# Mutating a minibinder against a nuclear transport factor 2 family protein

The target is a nuclear transport factor 2 family protein from Piscinibacter.

Target sequence: MKTTETDVLCHSPEAAVRSLQAAYRRGDLEAAVRCQDFRSEAILRMRRQAISFDAEAIERKARSLELSFRQATVERWPDFEGVTSTITSVEQIFDEFYMAIETGTVGACTYVRTLHLSWIGNRWSVLGAMHRPCTHG

Starting binder sequence: SAEELREELVRKWRDYYRALKEGLRLYREGVDRELVRRIFRDLDEAYREIEEVEERFAEALRR

Predicted structure:
């Protein structure tokens, strides 16, 4: 079993972010999935619509988010070559929800963005798909 | 300036999450549905404003 040797180690916000980036670099879809918390992401998205606290609806949305992530990633694997970043602040908002400011570079591009994280069961996770910075048109 | 945009971004996310925490607390308690709706409507607007600041910040950094 190889997952234990290369398993996601998410003991800090920085480790969770770096683990997702590393999973992208080595093409490890299952590791990338394990770096994320689709349930917490679902809660945040559903709250914008004043959706019921129904646990079943949250789980269905979480599964939908995971399947969409898997499909999008297989179709267009994010390229994190040359990305270097630092988490410059982390703030607990409530319960499992945190925000973090990521600053970094890729090539000549310097970027800043906000990442959303969760802390549940001794595990830091990223909320939402993390795309390569500075690749937009 | 890029530094002013960074400070604005941090402030807006902090305010956003404070309001989200309060909205979720009130939603869980079921006490004031109209207030909860107003809070989440305001959160949608705030999120769009934050995205605009992020874009302006990214542009400022690329110069």
């Amino acid at each position: 079993m190889k997952t234990t040797e290369t398993d996601v180690l998410c003991h800090s916000p920085e480790a969770a972010v770096r683990s997702l980036q590393a999973a992208y670099r080595r093409g490890d879809l299952e590791a990338a999935v394990r770096c994320q918390d689709f349930r917490s992401e679902a809660i945040l998205r559903m709250r914008r619509q004043a959706i019921s606290f129904d646990a079943e609806a949250i789980e269905r949305k979480a599964r939908s988010l995971e399947l969409s992530f898997r499909q999008a990633t297989v179709e267009r694997w994010p390229d994190f070559e040359g990305v270097t970043s630092t988490i410059t602040s982390v703030e607990q908002i409530f319960d499992e929800f945190y925000m973090a400011i990521e600053t970094g570079t890729v090539g000549a591009c310097t970027y800043v963005r906000t990442l959303h994280l969760s802390w549940i069961g001794n595990r830091w996770s990223v909320l939402g798909a993390m795309h390569r910075p500075c690749t937009h048109g | 300036s890029a530094e002013e945009l960074r400070e604005e971004l941090v402030r807006k996310w902090r305010d956003y999450y404070r309001a989200l925490k309060e909205g979720l607390r009130l939603y869980r308690e079921g006490v004031d549905r109209e207030l909860v709706r107003r809070i989440f409507r305001d959160l949608d607007e705030a999120y769009r404003e934050i995205e605009e600041v992020e874009e302006r910040f990214a542009e400022a950094l690329r110069r």

None of these binders has been made or assayed, so every structure and binding effect is a computed prediction.

## R28M

Methionine replaces Arg28 in helix 1 of the starting binder, which has no reliable placement on the target and so no contacts to assign. Against this parent, R28M is predicted to make a poorer binder. The mutant cannot be placed reliably either, so contacts do not explain the loss. Arg28 stays.

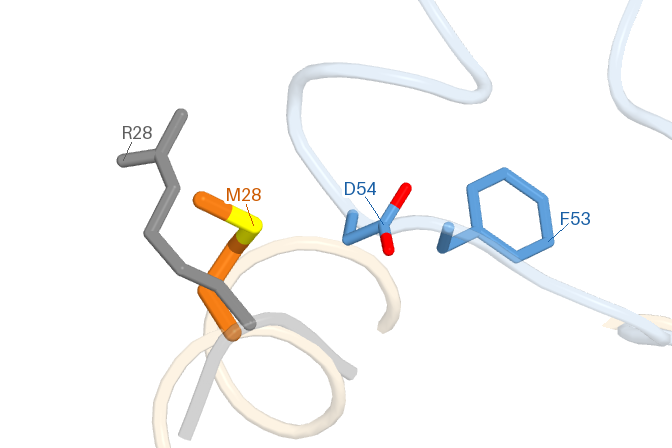
R28M near target Phe53 and Asp54, with the old side chain in gray, the new one in orange and target residues in blue. These views use one predicted model apiece and draw its polar contacts as dashes; the text counts only contacts that most of the models share.

## L20M

Leu20, also in helix 1 and without an assignable partner, becomes methionine. With L20M applied, predicted binding is roughly maintained. The binding mode remains uncertain after this exchange of nonpolar side chains, and the parent keeps its leucine.

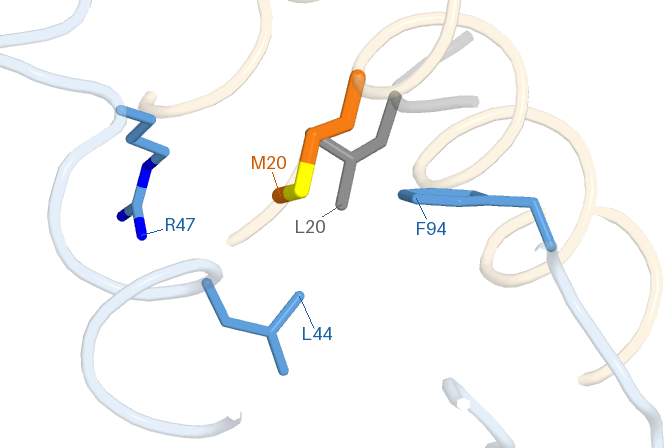
L20M with target Leu44, Arg47 and Phe94.

## Y27M

Tyr27 in helix 1, likewise without defined contacts, trades its aromatic ring for a flexible thioether. The mutant shows a large gain in predicted affinity. The binder now takes up a defined position, with Met27 against target Ala50. A pliable side chain may fit this small nonpolar contact better than a bulky, rigid ring. This mutant becomes the parent.

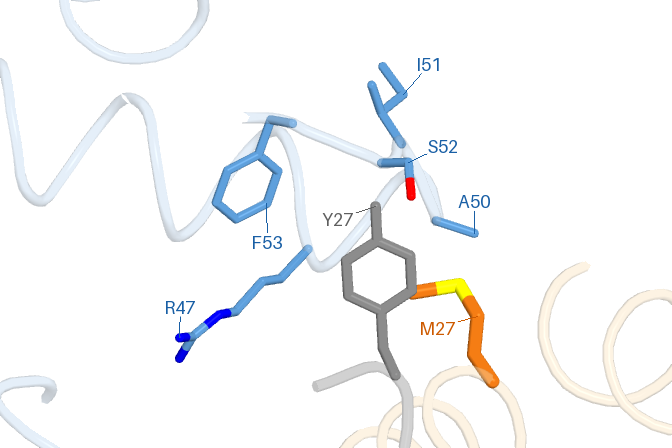
Y27M with target Arg47, Ala50, Ile51, Ser52 and Phe53.

## K21M

Lys21 in helix 1 lies against target Phe94 and is changed to methionine. The predicted consequence for complex formation is a large loss. Met21 still meets Phe94, but the binder shifts. Its Val10 and Arg14 gain contacts along target residues Glu91 to Ile93, while its Leu20 and Tyr47 leave target Arg48 and its Leu24 leaves target Arg47. The lysine's charged tip may help set the register of the helix. Lys21 is retained.

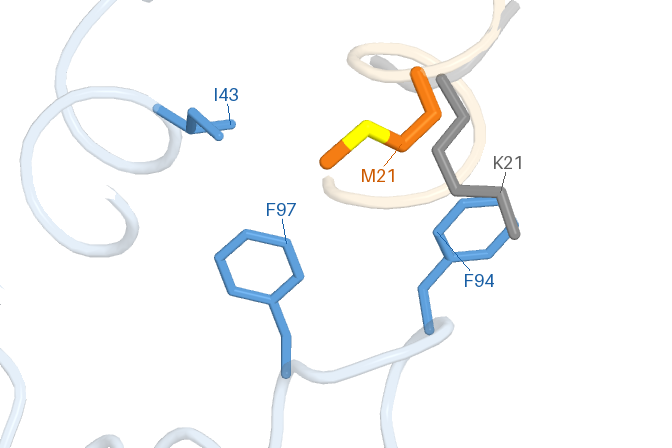
K21M with target Ile43, Phe94 and Phe97.

## L9Y

Leu9 in helix 1, which rests on Ile101 in a target strand, becomes tyrosine. The binder bearing L9Y is expected to stick less well than the parent. Tyr9 reaches target Arg113 and Thr114 and hydrogen-bonds to the Thr114 backbone, and binder Leu24 picks up target Phe94. However, binder Glu54 loses its hydrogen bonds to Thr114. The larger ring seems to abandon a nonpolar contact only to compete for an occupied site. Leu9 stays.

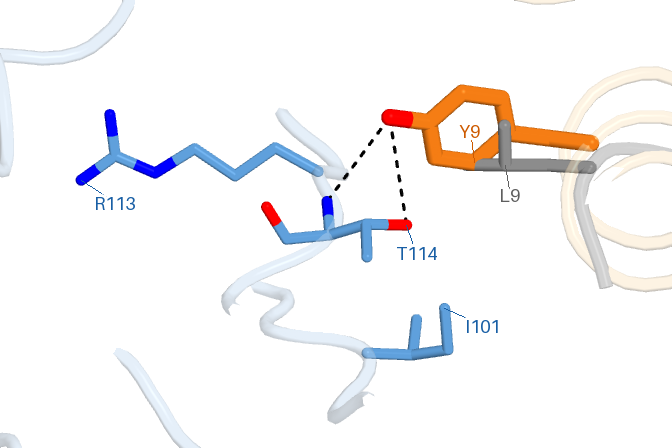
L9Y with target Ile101, Arg113 and Thr114.

## R6Q

Arg6, early in helix 1, only grazes target Ile101 and is replaced by glutamine. R6Q leaves an about equally good binder in the prediction. Gln6 settles against target Val112, suggesting that this parent depends little on a positive charge here. The mutation is not carried forward.

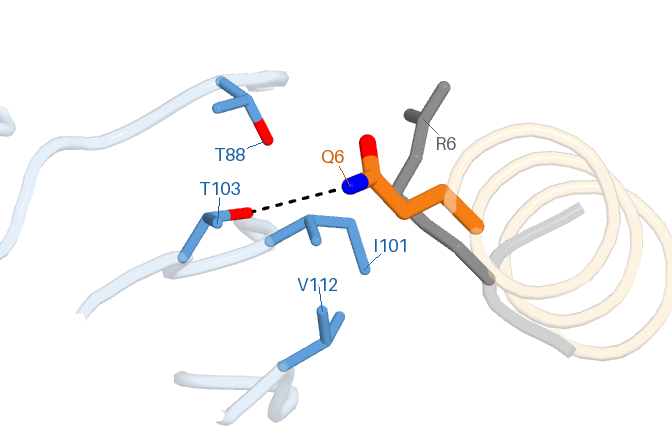
R6Q with target Thr88, Ile101, Thr103 and Val112.

## E54N

Glu54 in helix 2 hydrogen-bonds to both the backbone and side chain of target Thr114. Against the parent, E54N is predicted to make a much poorer binder. Asn54 hardly reaches Thr114, probably because it is a methylene shorter, and finds no substitute for the lost bonds. The parent is unchanged.

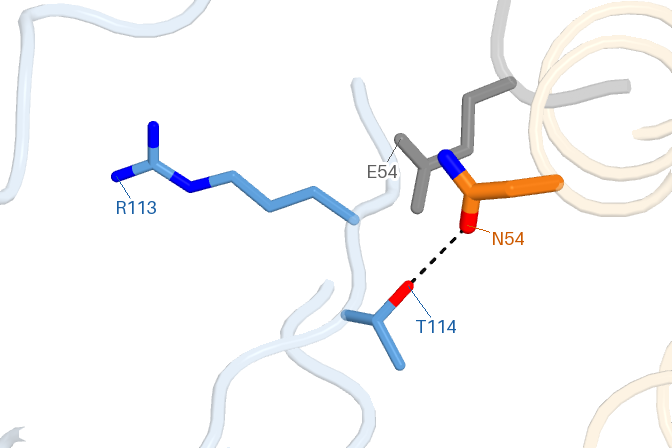
E54N with target Arg113 and Thr114.

## M27A

Met27, the helix 1 contact with target Ala50, is trimmed to alanine. With M27A applied, predicted binding is reduced. Ala27 makes no lasting contact with the target. Taken with the tyrosine result, this suggests that the position needs reach as well as flexibility. Met27 is kept.

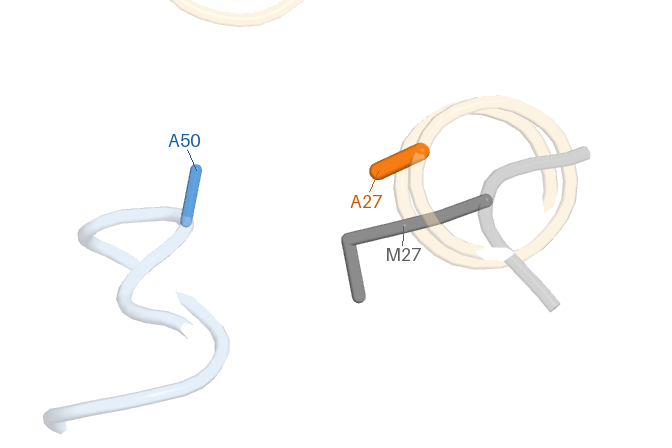
M27A with target Ala50.

## R14K and Y17R

Two helix 1 residues change together. Arg14, which forms a salt bridge with target Glu91, becomes lysine. Tyr17, which lies on target Ile93 and hydrogen-bonds to target His116, becomes arginine. The double mutant shows a large loss in predicted affinity and no longer docks in a defined way. Lysine preserves the charge, so the missing ring is the likelier cause, but the pair does not separate the effects. Neither mutation is kept.

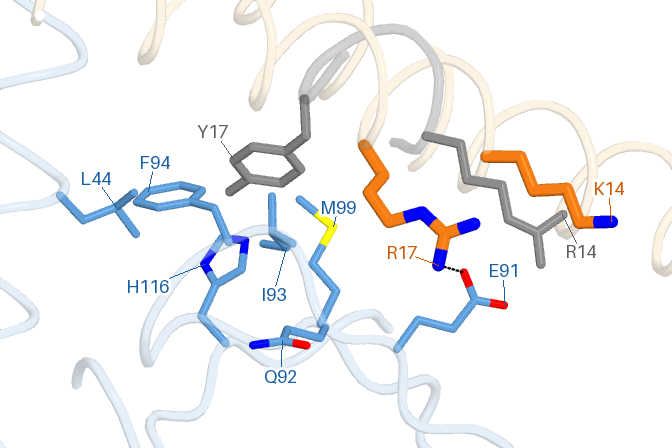
R14K and Y17R with target residues including Glu91, Ile93 and His116.

## Y17F

Changing binder Tyr17 to phenylalanine keeps the ring that meets target Ile93 and removes the hydroxyl that bonds to target His116. The computed effect on complex formation is a large loss. No dependable binding mode remains. Since only the hydroxyl differs, its hydrogen bond probably helps locate helix 1 on the target. Tyr17 stays.

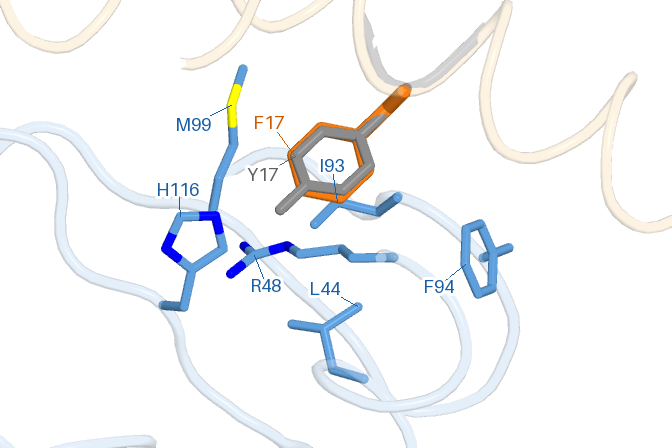
Y17F with target Leu44, Arg48, Ile93, Phe94, Met99 and His116.

## Y17V

The same binder tyrosine, partner of target Ile93 and His116, becomes valine. This mutant is predicted to stick far less well than the parent, and its position on the target is unresolved. Valine offers neither the hydroxyl nor the ring's reach, and its β-branching suits helices poorly, any of which may contribute. The mutation is dropped.

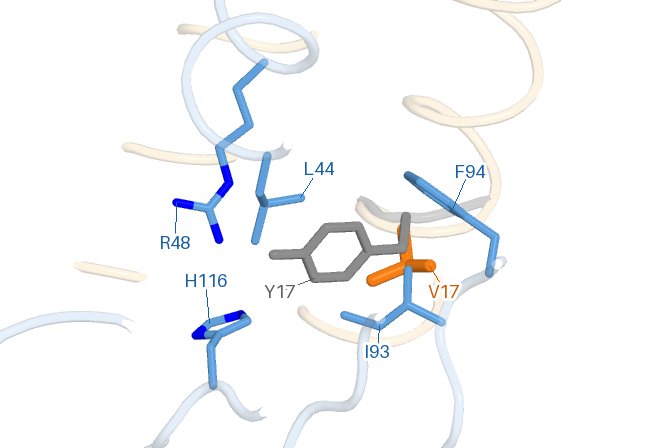
Y17V with target Leu44, Arg48, Ile93, Phe94 and His116.

## L20H and L61Q

Leu20 in helix 1, lying against target Arg48, becomes histidine, while Leu61 in helix 2, lying against target Thr110, becomes glutamine. Together they leave a much weaker binder in the prediction, with no settled placement. Polar groups are costly to bury and may spoil the leucines' packing, although neither mutation can be blamed individually. Both leucines remain.

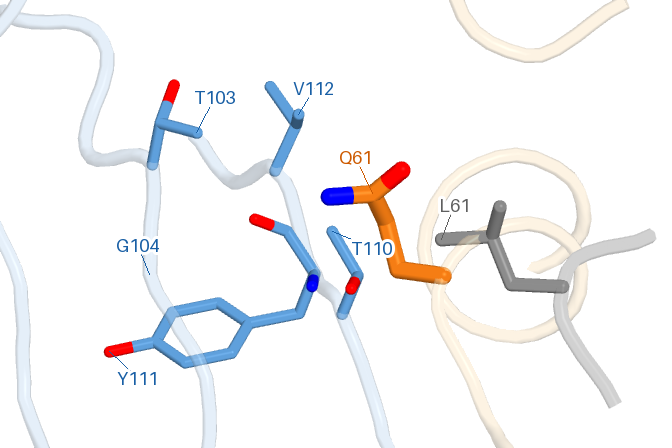
L61Q with target Thr103, Gly104, Thr110, Tyr111 and Val112.

## W13Y and Y16F

In helix 1, Trp13 becomes tyrosine and Tyr16 becomes phenylalanine. Trp13 spans target Met99, Thr114 and His116 and hydrogen-bonds to Thr114, whereas Tyr16 just brushes target Arg48. Against the parent, the pair is predicted to make a far poorer binder. The mutant has no trustworthy docked structure. Loss of the broad indole is a plausible reason, but Y16F may also contribute. Neither is adopted.

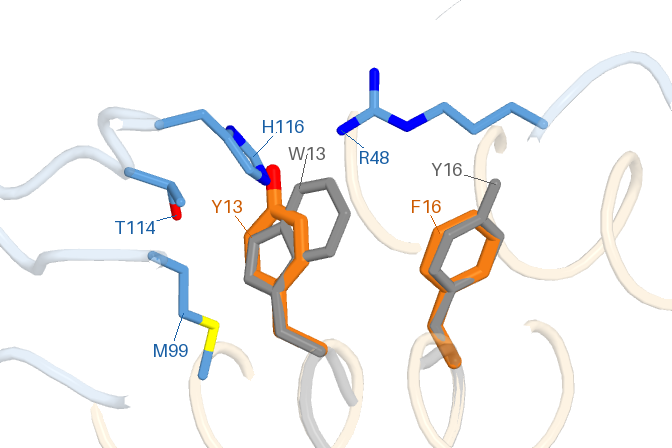
W13Y and Y16F with target Arg48, Met99, Thr114 and His116.

## E54K

Glu54, the helix 2 hydrogen-bond partner of target Thr114, becomes lysine, reversing its charge. With E54K applied, predicted binding is enhanced. Lys54 lies against target Val112 instead, while contacts lapse between binder Trp13 and target His116 and between binder Tyr47 and target Arg48. The glutamate's hydrogen bonds thus appear replaceable. Reach may matter more than charge, since glutamate and lysine both engage this strand and the shorter asparagine scarcely does. This mutant becomes the parent.

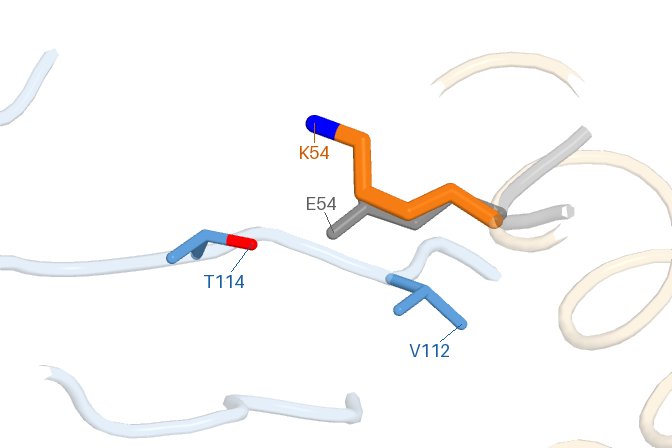
E54K with target Val112 and Thr114.

## V10L and F40Y

Val10 in helix 1, touching target Glu91, becomes leucine, and Phe40 in helix 2, touching target Ala50, becomes tyrosine. The double mutant shows a gain in predicted affinity. Leu10 fits against target Ser89 and Ile101. Tyr40 keeps the Ala50 contact, adds target Arg48 and hydrogen-bonds to the backbone of target Arg47. Binder Tyr17 also gains a hydrogen bond to Arg48. Fuller packing on the strands and a new polar anchor on the target's helix could both help, and their shares are unknown. Both mutations pass into the parent.

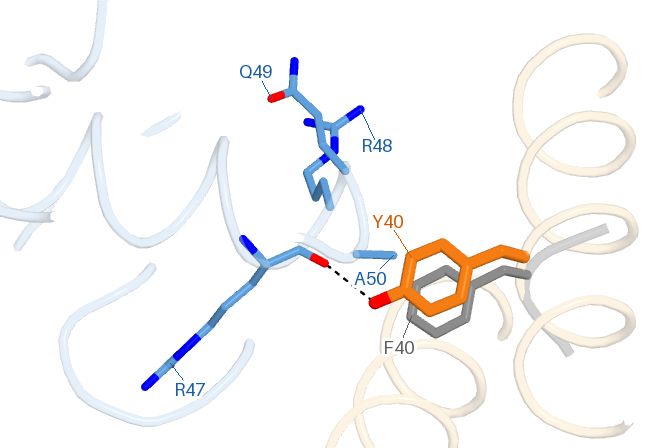
F40Y with target Arg47, Arg48, Gln49 and Ala50.

## R62L

Arg62, near the end of helix 2, rests on target Thr110 and hydrogen-bonds to its backbone. The predicted consequence of replacing it with leucine is a large loss in binding. Leu62 moves to target Tyr111 and Val112, and the whole binder shifts. Its Arg6 and Leu10 leave target Ser89 for Glu91, and its Leu9 trades target Ile101 for Met99. Leucine may seek a more nonpolar patch and pull the helices out of register. Arg62 stays.

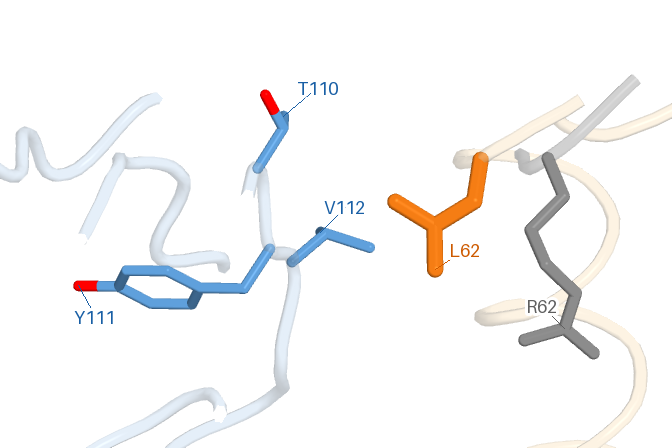
R62L with target Thr110, Tyr111 and Val112.

## R62K

Binder Arg62, with the same contacts to target Thr110, now becomes lysine. R62K is predicted to leave an about equally good binder. Lys62 stays against Thr110 without the backbone hydrogen bond, so a long chain with a charged tip seems to matter more than that bond. The parent keeps arginine.

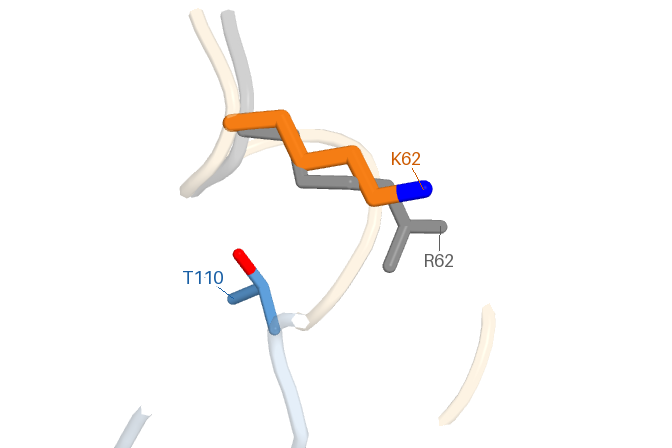
R62K with target Thr110.

## Y17F in the current parent

Binder Tyr17 now hydrogen-bonds to target Arg48 as well as His116, and still lies on target Ile93. It is again changed to phenylalanine. Against this parent, Y17F is predicted to make a much poorer binder, and the defined binding mode disappears. The mutations acquired elsewhere apparently cannot compensate for the hydroxyl. Tyr17 is retained.

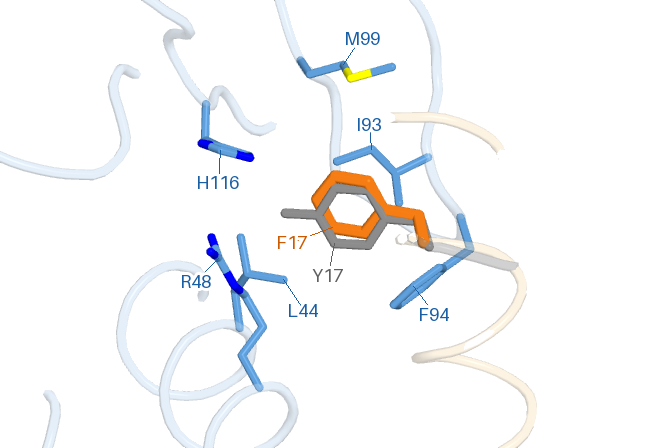
Y17F with target residues including Arg48, Ile93 and His116.

## The resulting design

The best design carries V10L, Y27M, F40Y and E54K. It is predicted to bind far better than the starting binder, through a confidently modelled interface.

Final binder sequence: SAEELREELLRKWRDYYRALKEGLRLMREGVDRELVRRIYRDLDEAYREIEEVKERFAEALRR

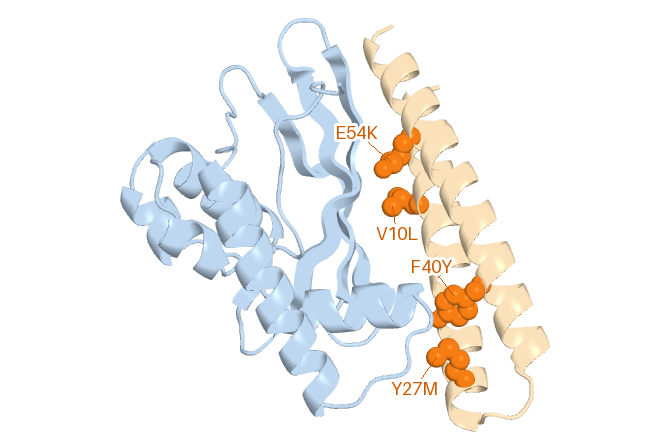
The whole final complex, with the target in pale blue, the binder in pale orange and the side chains changed from the start as orange spheres.

## What this target wants from a binder

The predictions favor aromatic side chains that also form hydrogen bonds at the center of helix 1. The clearest case is binder Tyr17, with its ring on target Ile93 and its hydroxyl at target Arg48 and His116. Binder Trp13 covers target Met99 and bonds to Thr114, though it is changed only as part of a pair. Nearby, binder Leu9 and Leu10 cover target Ile101, and binder Arg14 pairs with target Glu91.

Around target Arg47, Arg48 and Ala50, the favored binder has a long, flexible nonpolar residue at 27, leucines at 20 and 24, and hydrogen-bonding tyrosines at 16 and 40. The benefit of Tyr40 is seen only together with Leu10. Lysine is preferred to methionine at binder position 21, beside target Phe94.

Along the target strand from Thr110 to Thr114, the predictions favor long side chains from helix 2: lysine at 54 and arginine or lysine at 62, with binder Phe57, Ala58 and Leu61 supplying nonpolar packing.

The predictions argue against removing the binder's hydroxyl at 17, shortening 27 or 54, placing tyrosine at 9 or 27, and making 20 and 61 polar together. They also disfavor the nonpolar replacements tried at 21 and 62, which touch the target but shift the whole binder.